The target is the anti-anti-sigma factor from Amycolatopsis xylanica.

Target sequence: MDFTMTKTEQAGIEVLTVIGDIDALSVTEFAEIVSAAVESTCDRPVKAFVLDMNSVSFCSVGGLDVLLTAQRKARSAGVHMAVTAGTPVMDRVLTLADPARTVAAYSDREHAVRQCALTTSMV

Starting nanobody (VHH), numbered sequentially along the chain: EVQLVESGGGLVQAGDSLRLSCTASGRTSSIFLTAWFRQAPGKEREFVSVINSFTRRTDYADSVRGRFSISADSAKNTVYLQMNSLKPEDTAVYYCAVNVIYRYGGLSDEERYDHWGQGTQVTVSS

The predicted pose of the binder on its target:
Amino acid sequence: MDFTMTKTEQAGIEVLTVIGDIDALSVTEFAEIVSAAVESTCDRPVKAFVLDMNSVSFCSVGGLDVLLTAQRKARSAGVHMAVTAGTPVMDRVLTLADPARTVAAYSDREHAVRQCALTTSMV
Amino acid sequence: EVQLVESGGGLVQAGDSLRLSCTASGRTSSIFLTAWFRQAPGKEREFVSVINSFTRRTDYADSVRGRFSISADSAKNTVYLQMNSLKPEDTAVYYCAVNVIYRYGGLSDEERYDHWGQGTQVTVSS
């Protein structure tokens, strides 16, 4: 049930699409990839990326901590990280774990990409 | 949509160095891992080295650790395998392989790689 990930580009915005489960066995690799995405985006002309999690079927507490940690890192680096969380799995876990809504979450990829484009053009 | 071109193989003497290149074209921004595998005559293909072009982490088979070095030049979409202190046992066809779908799991598993080059011959004479 391990996660897979692909990288694509939509409207100049890098999109990392995650499919499957983020659990205790896979969370370290997930953390490394998301951290690398923040660092890589720092070097890009557009300082935003989308983490598309609408195909995640399970996300452990450790996986949620990765998202919160990555958000803090992104903020410190001037990078906008947009997360899709339009599924019951992701919406519920982010609502409970991130009540302050520090992670910029959207229901679908198209909305997240559009907001990334708007956010970076204002900087 | 990714195509791979290997180069740099040849005949050398034991103790020599050789540098292999793997140049990718097409949707190269989708690549996570680039790996080298090798197959000696009469043997199964075996893992040699891998680089994650996204996290920049590297790994090596024990038989080459300390002698081989993998690196990437993202501007040229090229991954290099620097092979130092070559031994006759390093004689093999060397294959470059990449994935564009990252899967959790062992990096040495051939099934993780979606695209393969045609191979380049390395022969190390004693």

All structures and outcomes here are predictions from a model, and none has been checked by experiment.

Step 1 is Y102L, in the nanobody's CDR3. Tyr102 pairs its backbone with that of the target's Met5, lies against Met5, Glu29 and Ile33, and hydrogen bonds to Glu29. With leucine there, the design is predicted to bind far more weakly, and the starting sequence remains the parent, the design on which the next swap is made. The model finds no reliable binding arrangement, so there are no new contacts to read. Leucine is hydrophobic but has neither a flat ring nor a hydroxyl, and it probably cannot bridge the target's strand at Met5 and its helix at Glu29 and Ile33 as tyrosine does.

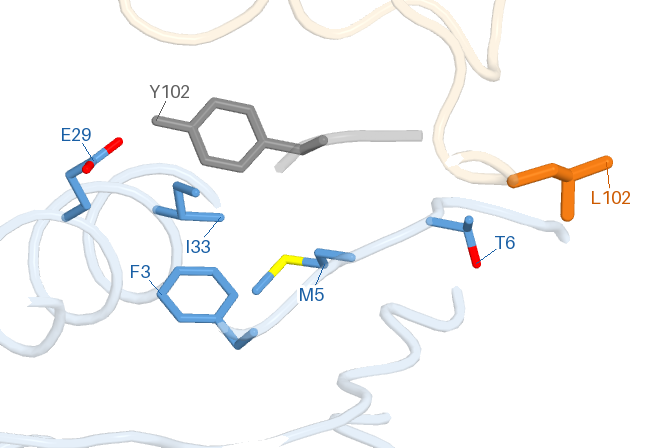
Y102L overlaid on the parent's pose near target Phe3, Met5, Glu29 and Ile33, with the old side chain in gray, the new one in orange and target residues in blue. In every panel, a dashed line is a polar contact in that particular model; the discussion ignores those that don't recur across predictions.

Step 2 tries F54M in CDR2, where Phe54 rests on the target's Lys7, Leu16, Ile33, Ala36 and Ala37. The swap is predicted to stabilize the complex, and the variant becomes the parent. Met54 keeps Lys7 and the two alanines but gives up Leu16 and Ile33, while the binder's neighboring Thr55 shifts from target Ala36 to Glu32. Touching more residues is evidently not the same as fitting better. A flexible, unbranched side chain may settle into this mostly nonpolar patch with less strain than a rigid ring.

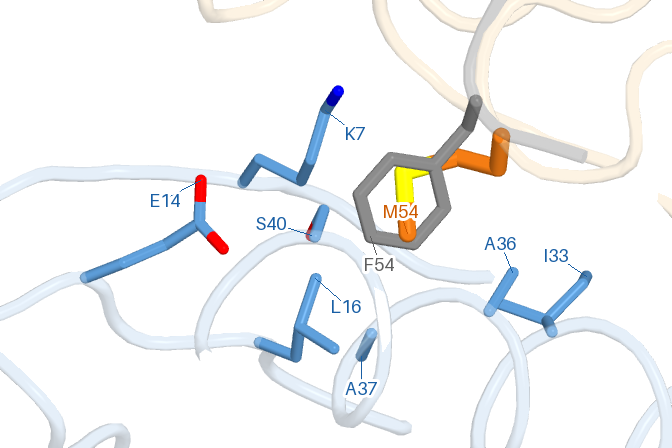
F54M with target Lys7, Leu16, Ile33, Ala36 and Ala37.

Step 3 moves to CDR1 with F32Y. The binder's Phe32 lies along Met5, Thr6 and Lys7 of the target strand. Predicted binding becomes much weaker, so the parent stays. No dependable pose emerges, although the only addition is a hydroxyl. The ring tip may sit in a snug spot where an extra oxygen would clash, or would lose its water without finding a hydrogen-bond partner.

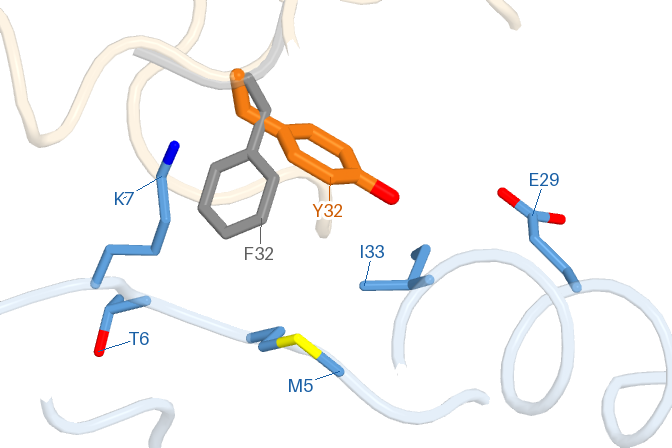
F32Y placed on the parent's pose, beside target Met5, Thr6, Lys7 and Ile33.

Step 4 is Y104I in CDR3. Tyr104 touches the target's Asp2, Leu25, Ser26 and Glu29 and makes a hydrogen bond to the backbone of Leu25. The isoleucine version is predicted to bind more tightly and takes over as the parent. Ile104 holds on to Asp2, Ser26 and Glu29 and picks up Phe3. Both interactions with Leu25 disappear, as does the contact between binder Arg103 and target Thr4. The lost hydrogen bond therefore seems dispensable. Isoleucine can offer a compact nonpolar surface to Phe3, and its beta-branched shape favors an extended backbone, which may suit a segment running beside a target strand.

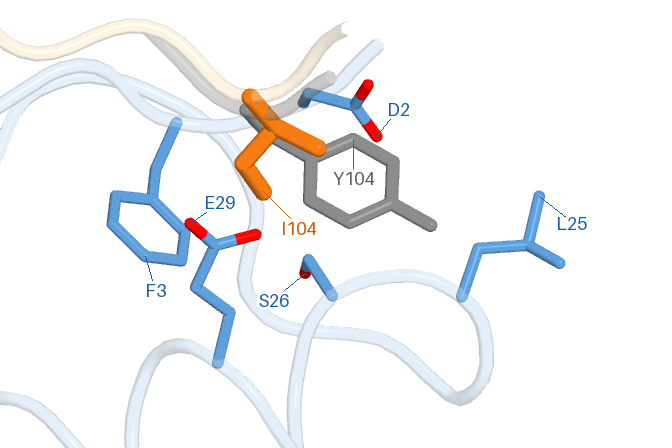
Y104I among target Asp2, Phe3, Leu25, Ser26 and Glu29.

Step 5 makes the swap I101W, also in CDR3, where Ile101 touches only the target's Thr6. This is predicted to destabilize the complex severely and is dropped. Trp101 reaches Thr4 as well as Thr6, but elsewhere the binder's Ser30 loses its hydrogen bond to the backbone of target Lys7, and Ile104 comes away from Asp2. Losses in two different loops suggest that the bulky indole pushes the nanobody out of its fit along the strand.

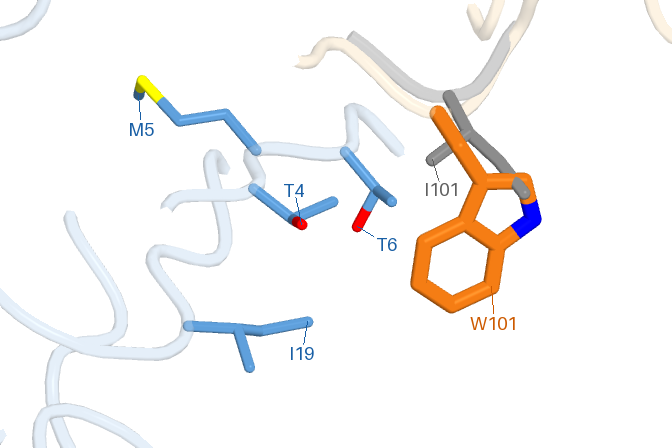
I101W next to target Thr4, Met5 and Thr6.

Step 6 is Y102F. In the parent, Tyr102 still has its backbone pairing with target Met5, its contacts with Met5, Glu29 and Ile33, and its hydrogen bond to Glu29. The design is predicted to bind more weakly, so tyrosine stays. Phe102 preserves the pairing and the packing and even adds Phe3, but the bond to Glu29 is gone. Set beside the much larger penalty for leucine, this suggests that the ring does most of the anchoring and the hydroxyl adds a useful link to the carboxylate.

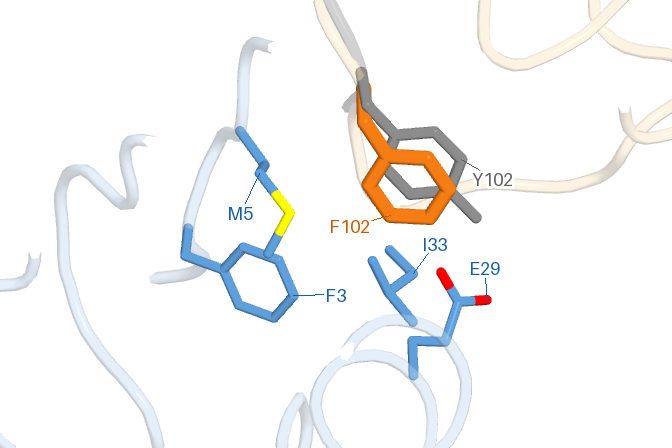
Y102F with target Phe3, Met5, Glu29 and Ile33.

Step 7, M54F, puts the original residue back in CDR2, replacing a methionine that contacts target Lys7, Ala36 and Ala37. The reversal is predicted to destabilize the complex, and Met54 is retained. Phenylalanine once again reaches Leu16 and Ile33 on top of those residues, to no benefit. The preference for methionine thus holds with either tyrosine or isoleucine at binder position 104, which supports the idea that this patch suits an adaptable side chain.

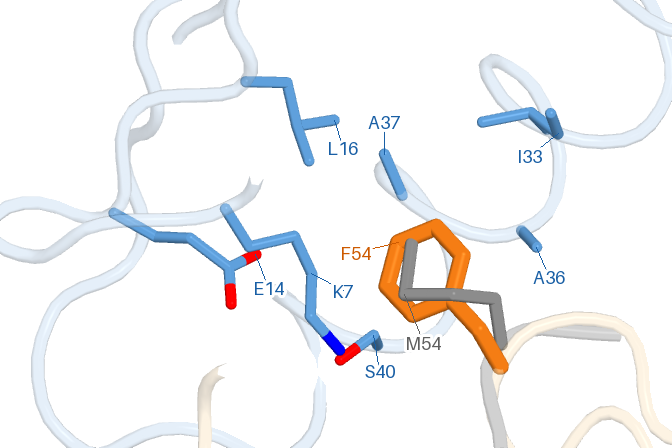
M54F with target Lys7, Leu16, Ile33, Ala36 and Ala37.

Step 8 repeats F32Y, now on the parent carrying Ile104. Phe32 still covers the target's Met5, Thr6 and Lys7. Once more the variant is predicted to bind far more weakly and is discarded. It again lacks a trustworthy pose, so the change in CDR3 does not appear to make the hydroxyl any easier to accommodate.

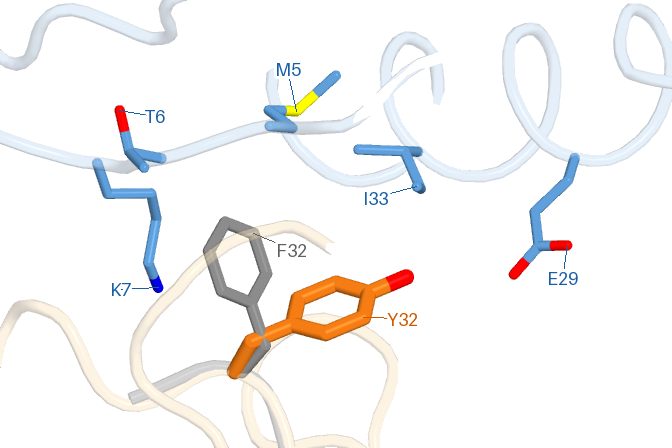
F32Y superimposed on the parent's pose, near target Met5, Thr6, Lys7 and Ile33.

Step 9 combines S29N+E110P. Ser29, in CDR1, forms a backbone hydrogen bond with the target's Lys7, whereas Glu110, in CDR3, has no lasting contact with the target. Together they are predicted to stabilize the complex, and both go into the parent. Asn29 keeps the same backbone bond and Pro110 also stays clear of the target, so the contacts do not account for the gain. Proline could stiffen the loop, and removing a glutamate could ease repulsion from an acidic target surface. Neither swap is tried alone, so neither can be given the credit.

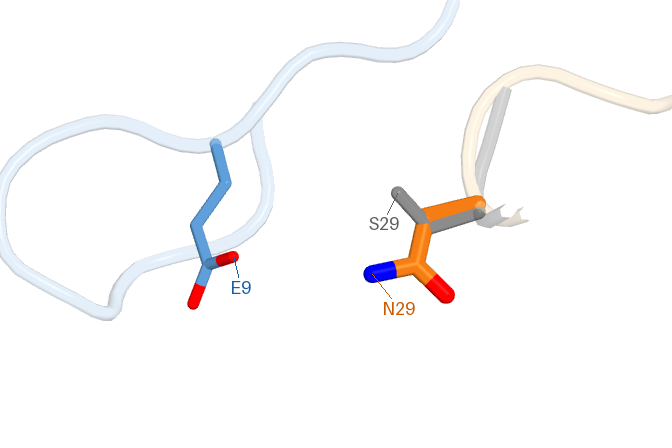
S29N near target Glu9.

Step 10 pairs N29D+R103N. The binder's Asn29 has the backbone bond to target Lys7, and Arg103 only grazes Phe3 and Thr4. The pair is predicted to bind more weakly, leaving the parent unchanged. Asp29 loses the bond to Lys7 and places a negative charge close to the target's Glu9. Asn103 is as peripheral as the arginine was, and binder Arg27 gains a hydrogen bond to the Lys7 backbone. Repulsion from Glu9 is a plausible cause, though the loss of arginine's positive charge may contribute too.

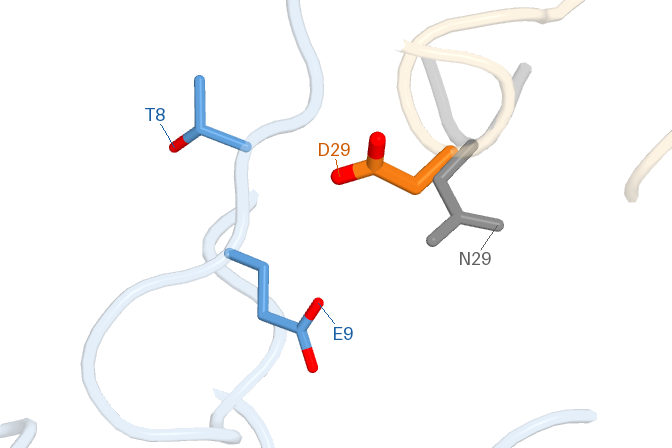
N29D beside target Thr8 and Glu9.

Step 11 is F32L+I101V. On the target strand, Phe32 spans Met5, Thr6 and Lys7, and Ile101 meets Thr6. Weaker binding is predicted, and neither swap is kept. Leu32 touches Met5 and Lys7 but misses Thr6, which Val101 still reaches. The binder's Asn29 and Ile31 both lose their backbone bonds to Lys7, and Met54 trades Lys7 for Ile33. Shrinking these two side chains seems to loosen the whole grip around Lys7, although the blame cannot be divided between them.

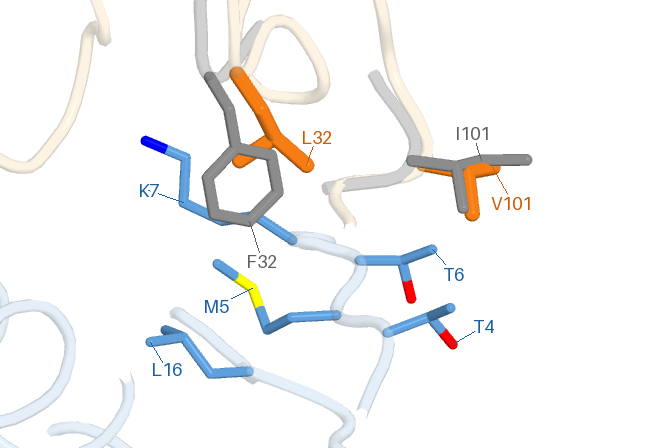
F32L+I101V along target Thr4, Met5, Thr6 and Lys7.

Step 12 tries I31D in CDR1. Ile31 interacts with the target through a backbone hydrogen bond to Lys7. Aspartate is predicted to destabilize the complex greatly, so isoleucine remains. The model cannot place this variant with any confidence. A backbone bond does not in itself require isoleucine, so the contacts leave the result unexplained. The hydrophobic side chain may help hold CDR1 in shape, a job that a small charged group would do poorly.

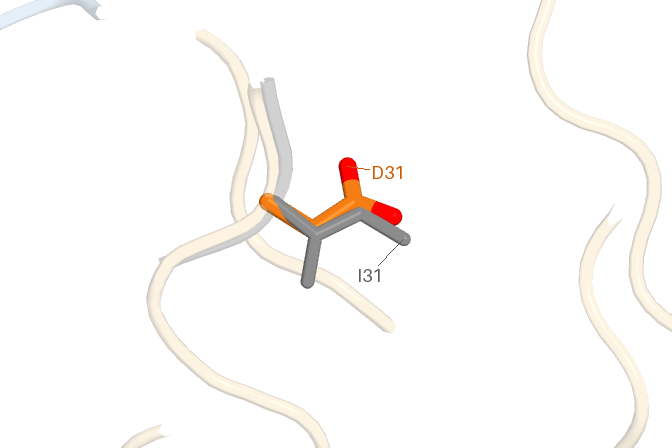
I31D overlaid on the parent's pose, with no target residue near enough to be drawn.

Step 13 is Y102A, at the tyrosine that pairs with the backbone of target Met5, packs against Met5, Glu29 and Ile33, and hydrogen bonds to Glu29. The design is predicted to bind much more weakly and is set aside. As with leucine, no convincing pose is found. Alanine could in principle make the same backbone bond, but that apparently is not enough without a ring to fill the space between strand and helix.

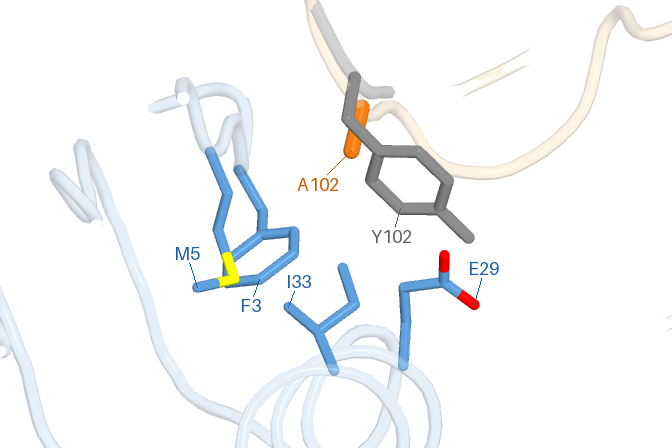
Y102A with target Phe3, Met5, Glu29 and Ile33.

Step 14 introduces T55F in CDR2, where Thr55 sits against Glu32 on the target helix. The swap is predicted to destabilize the complex by a large margin and is not carried forward. Phe55 touches Ile33 as well as Glu32, and binder Ile101 gains a contact with target Thr4. These additions do not explain the drop. One possibility is that a large nonpolar ring crowds the helix and shields the Glu32 carboxylate from water, while a small polar threonine does neither.

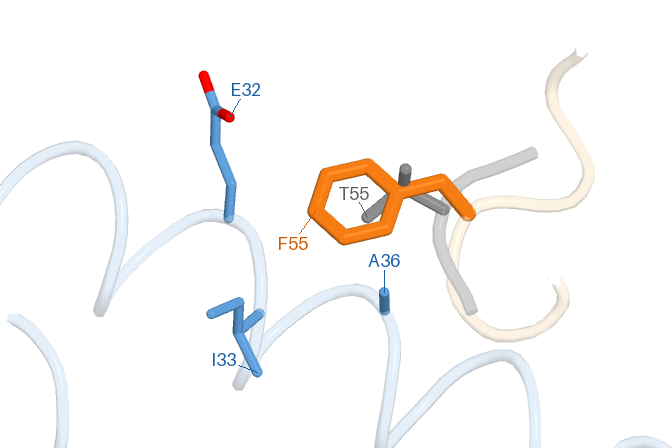
T55F against target Glu32, Ile33 and Ala36.

Step 15 is D109R, at a CDR3 position where Asp109 makes no persistent contact with the target. This variant is predicted to bind more tightly and becomes the parent. Arg109 has no steady partner on the target either, so any effect is probably indirect. The target presents Asp2, Glu9, Glu29 and Glu32 in and around the site, and turning a negative charge into a positive one may improve long-range attraction. A change in the loop's preferred shape is also possible.

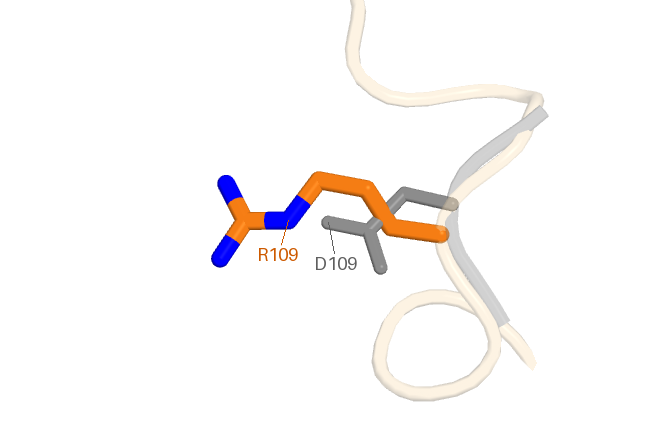
D109R, with no target residue close enough to be shown.

Step 16 tries F32K, replacing the binder ring that lies over the target's Met5, Thr6 and Lys7. Predicted binding is far weaker, and the parent keeps Phe32. The lysine variant yields no credible pose. It gives up the flat nonpolar surface and would bring a positive charge near Lys7. Along with the tyrosine results, this suggests a position that tolerates polar groups poorly, whatever positive charge may do elsewhere.

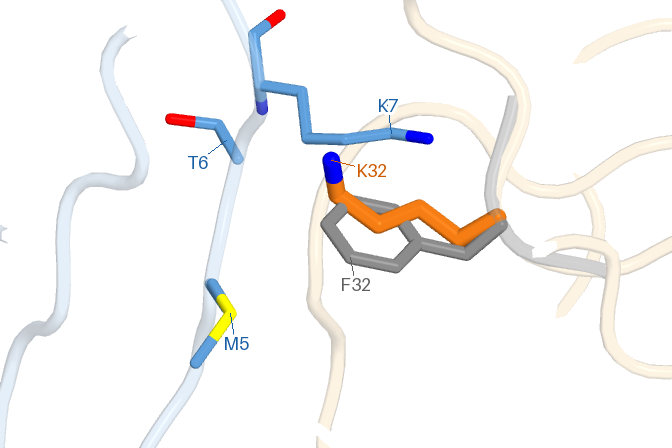
F32K laid over the parent's pose, beside target Met5, Thr6 and Lys7.

The best design overall is the one from step 15, which carries S29N+F54M+Y104I+D109R+E110P. It is predicted to bind far more tightly than the starting nanobody, though confidence in its modelled interface is only moderate.

Its sequence is: EVQLVESGGGLVQAGDSLRLSCTASGRTNSIFLTAWFRQAPGKEREFVSVINSMTRRTDYADSVRGRFSISADSAKNTVYLQMNSLKPEDTAVYYCAVNVIYRIGGLSRPERYDHWGQGTQVTVSS

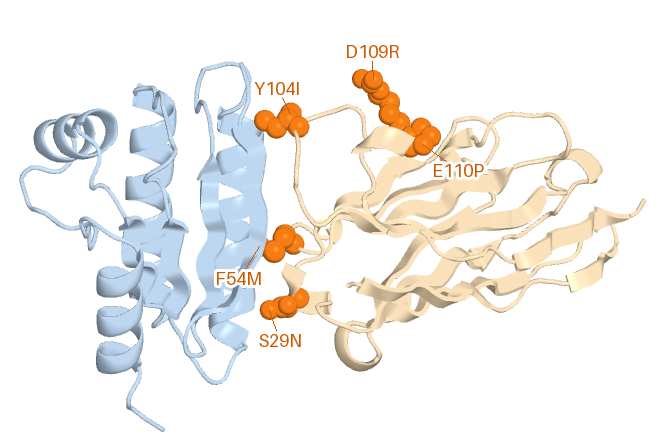
The whole final complex, with the target in pale blue, the binder in pale orange and the side chains that differ from the start as orange spheres.

For this target, the predictions favor a binder that follows the strand from Phe3 to Lys7 while covering the adjacent helix from Glu29 to Ala37. Backbone hydrogen bonds hold the strand, from binder Tyr102 to Met5 and from binder Asn29 and Ile31 to Lys7. The most demanding side chains appear to be Tyr102, with a ring for Met5 and Ile33 and a hydroxyl for Glu29, and Phe32, with a plain nonpolar ring over Met5 to Lys7. Around these, the model prefers flexible methionine at binder position 54, compact isoleucine at 104 and small threonine at 55, and Ile31 and Ile101 are best left in place. Binder Arg57, which is never varied, forms a salt bridge with target Glu32.

The predictions argue against large aromatics at binder positions 55 and 101, polar or charged groups at 32, aspartate at 31, and probably any negative charge near target Glu9. They lean toward less negative charge on the part of CDR3 outside the interface. Extra contacts alone are a poor guide, since several bulkier side chains touch more of the target and are still predicted to bind more weakly.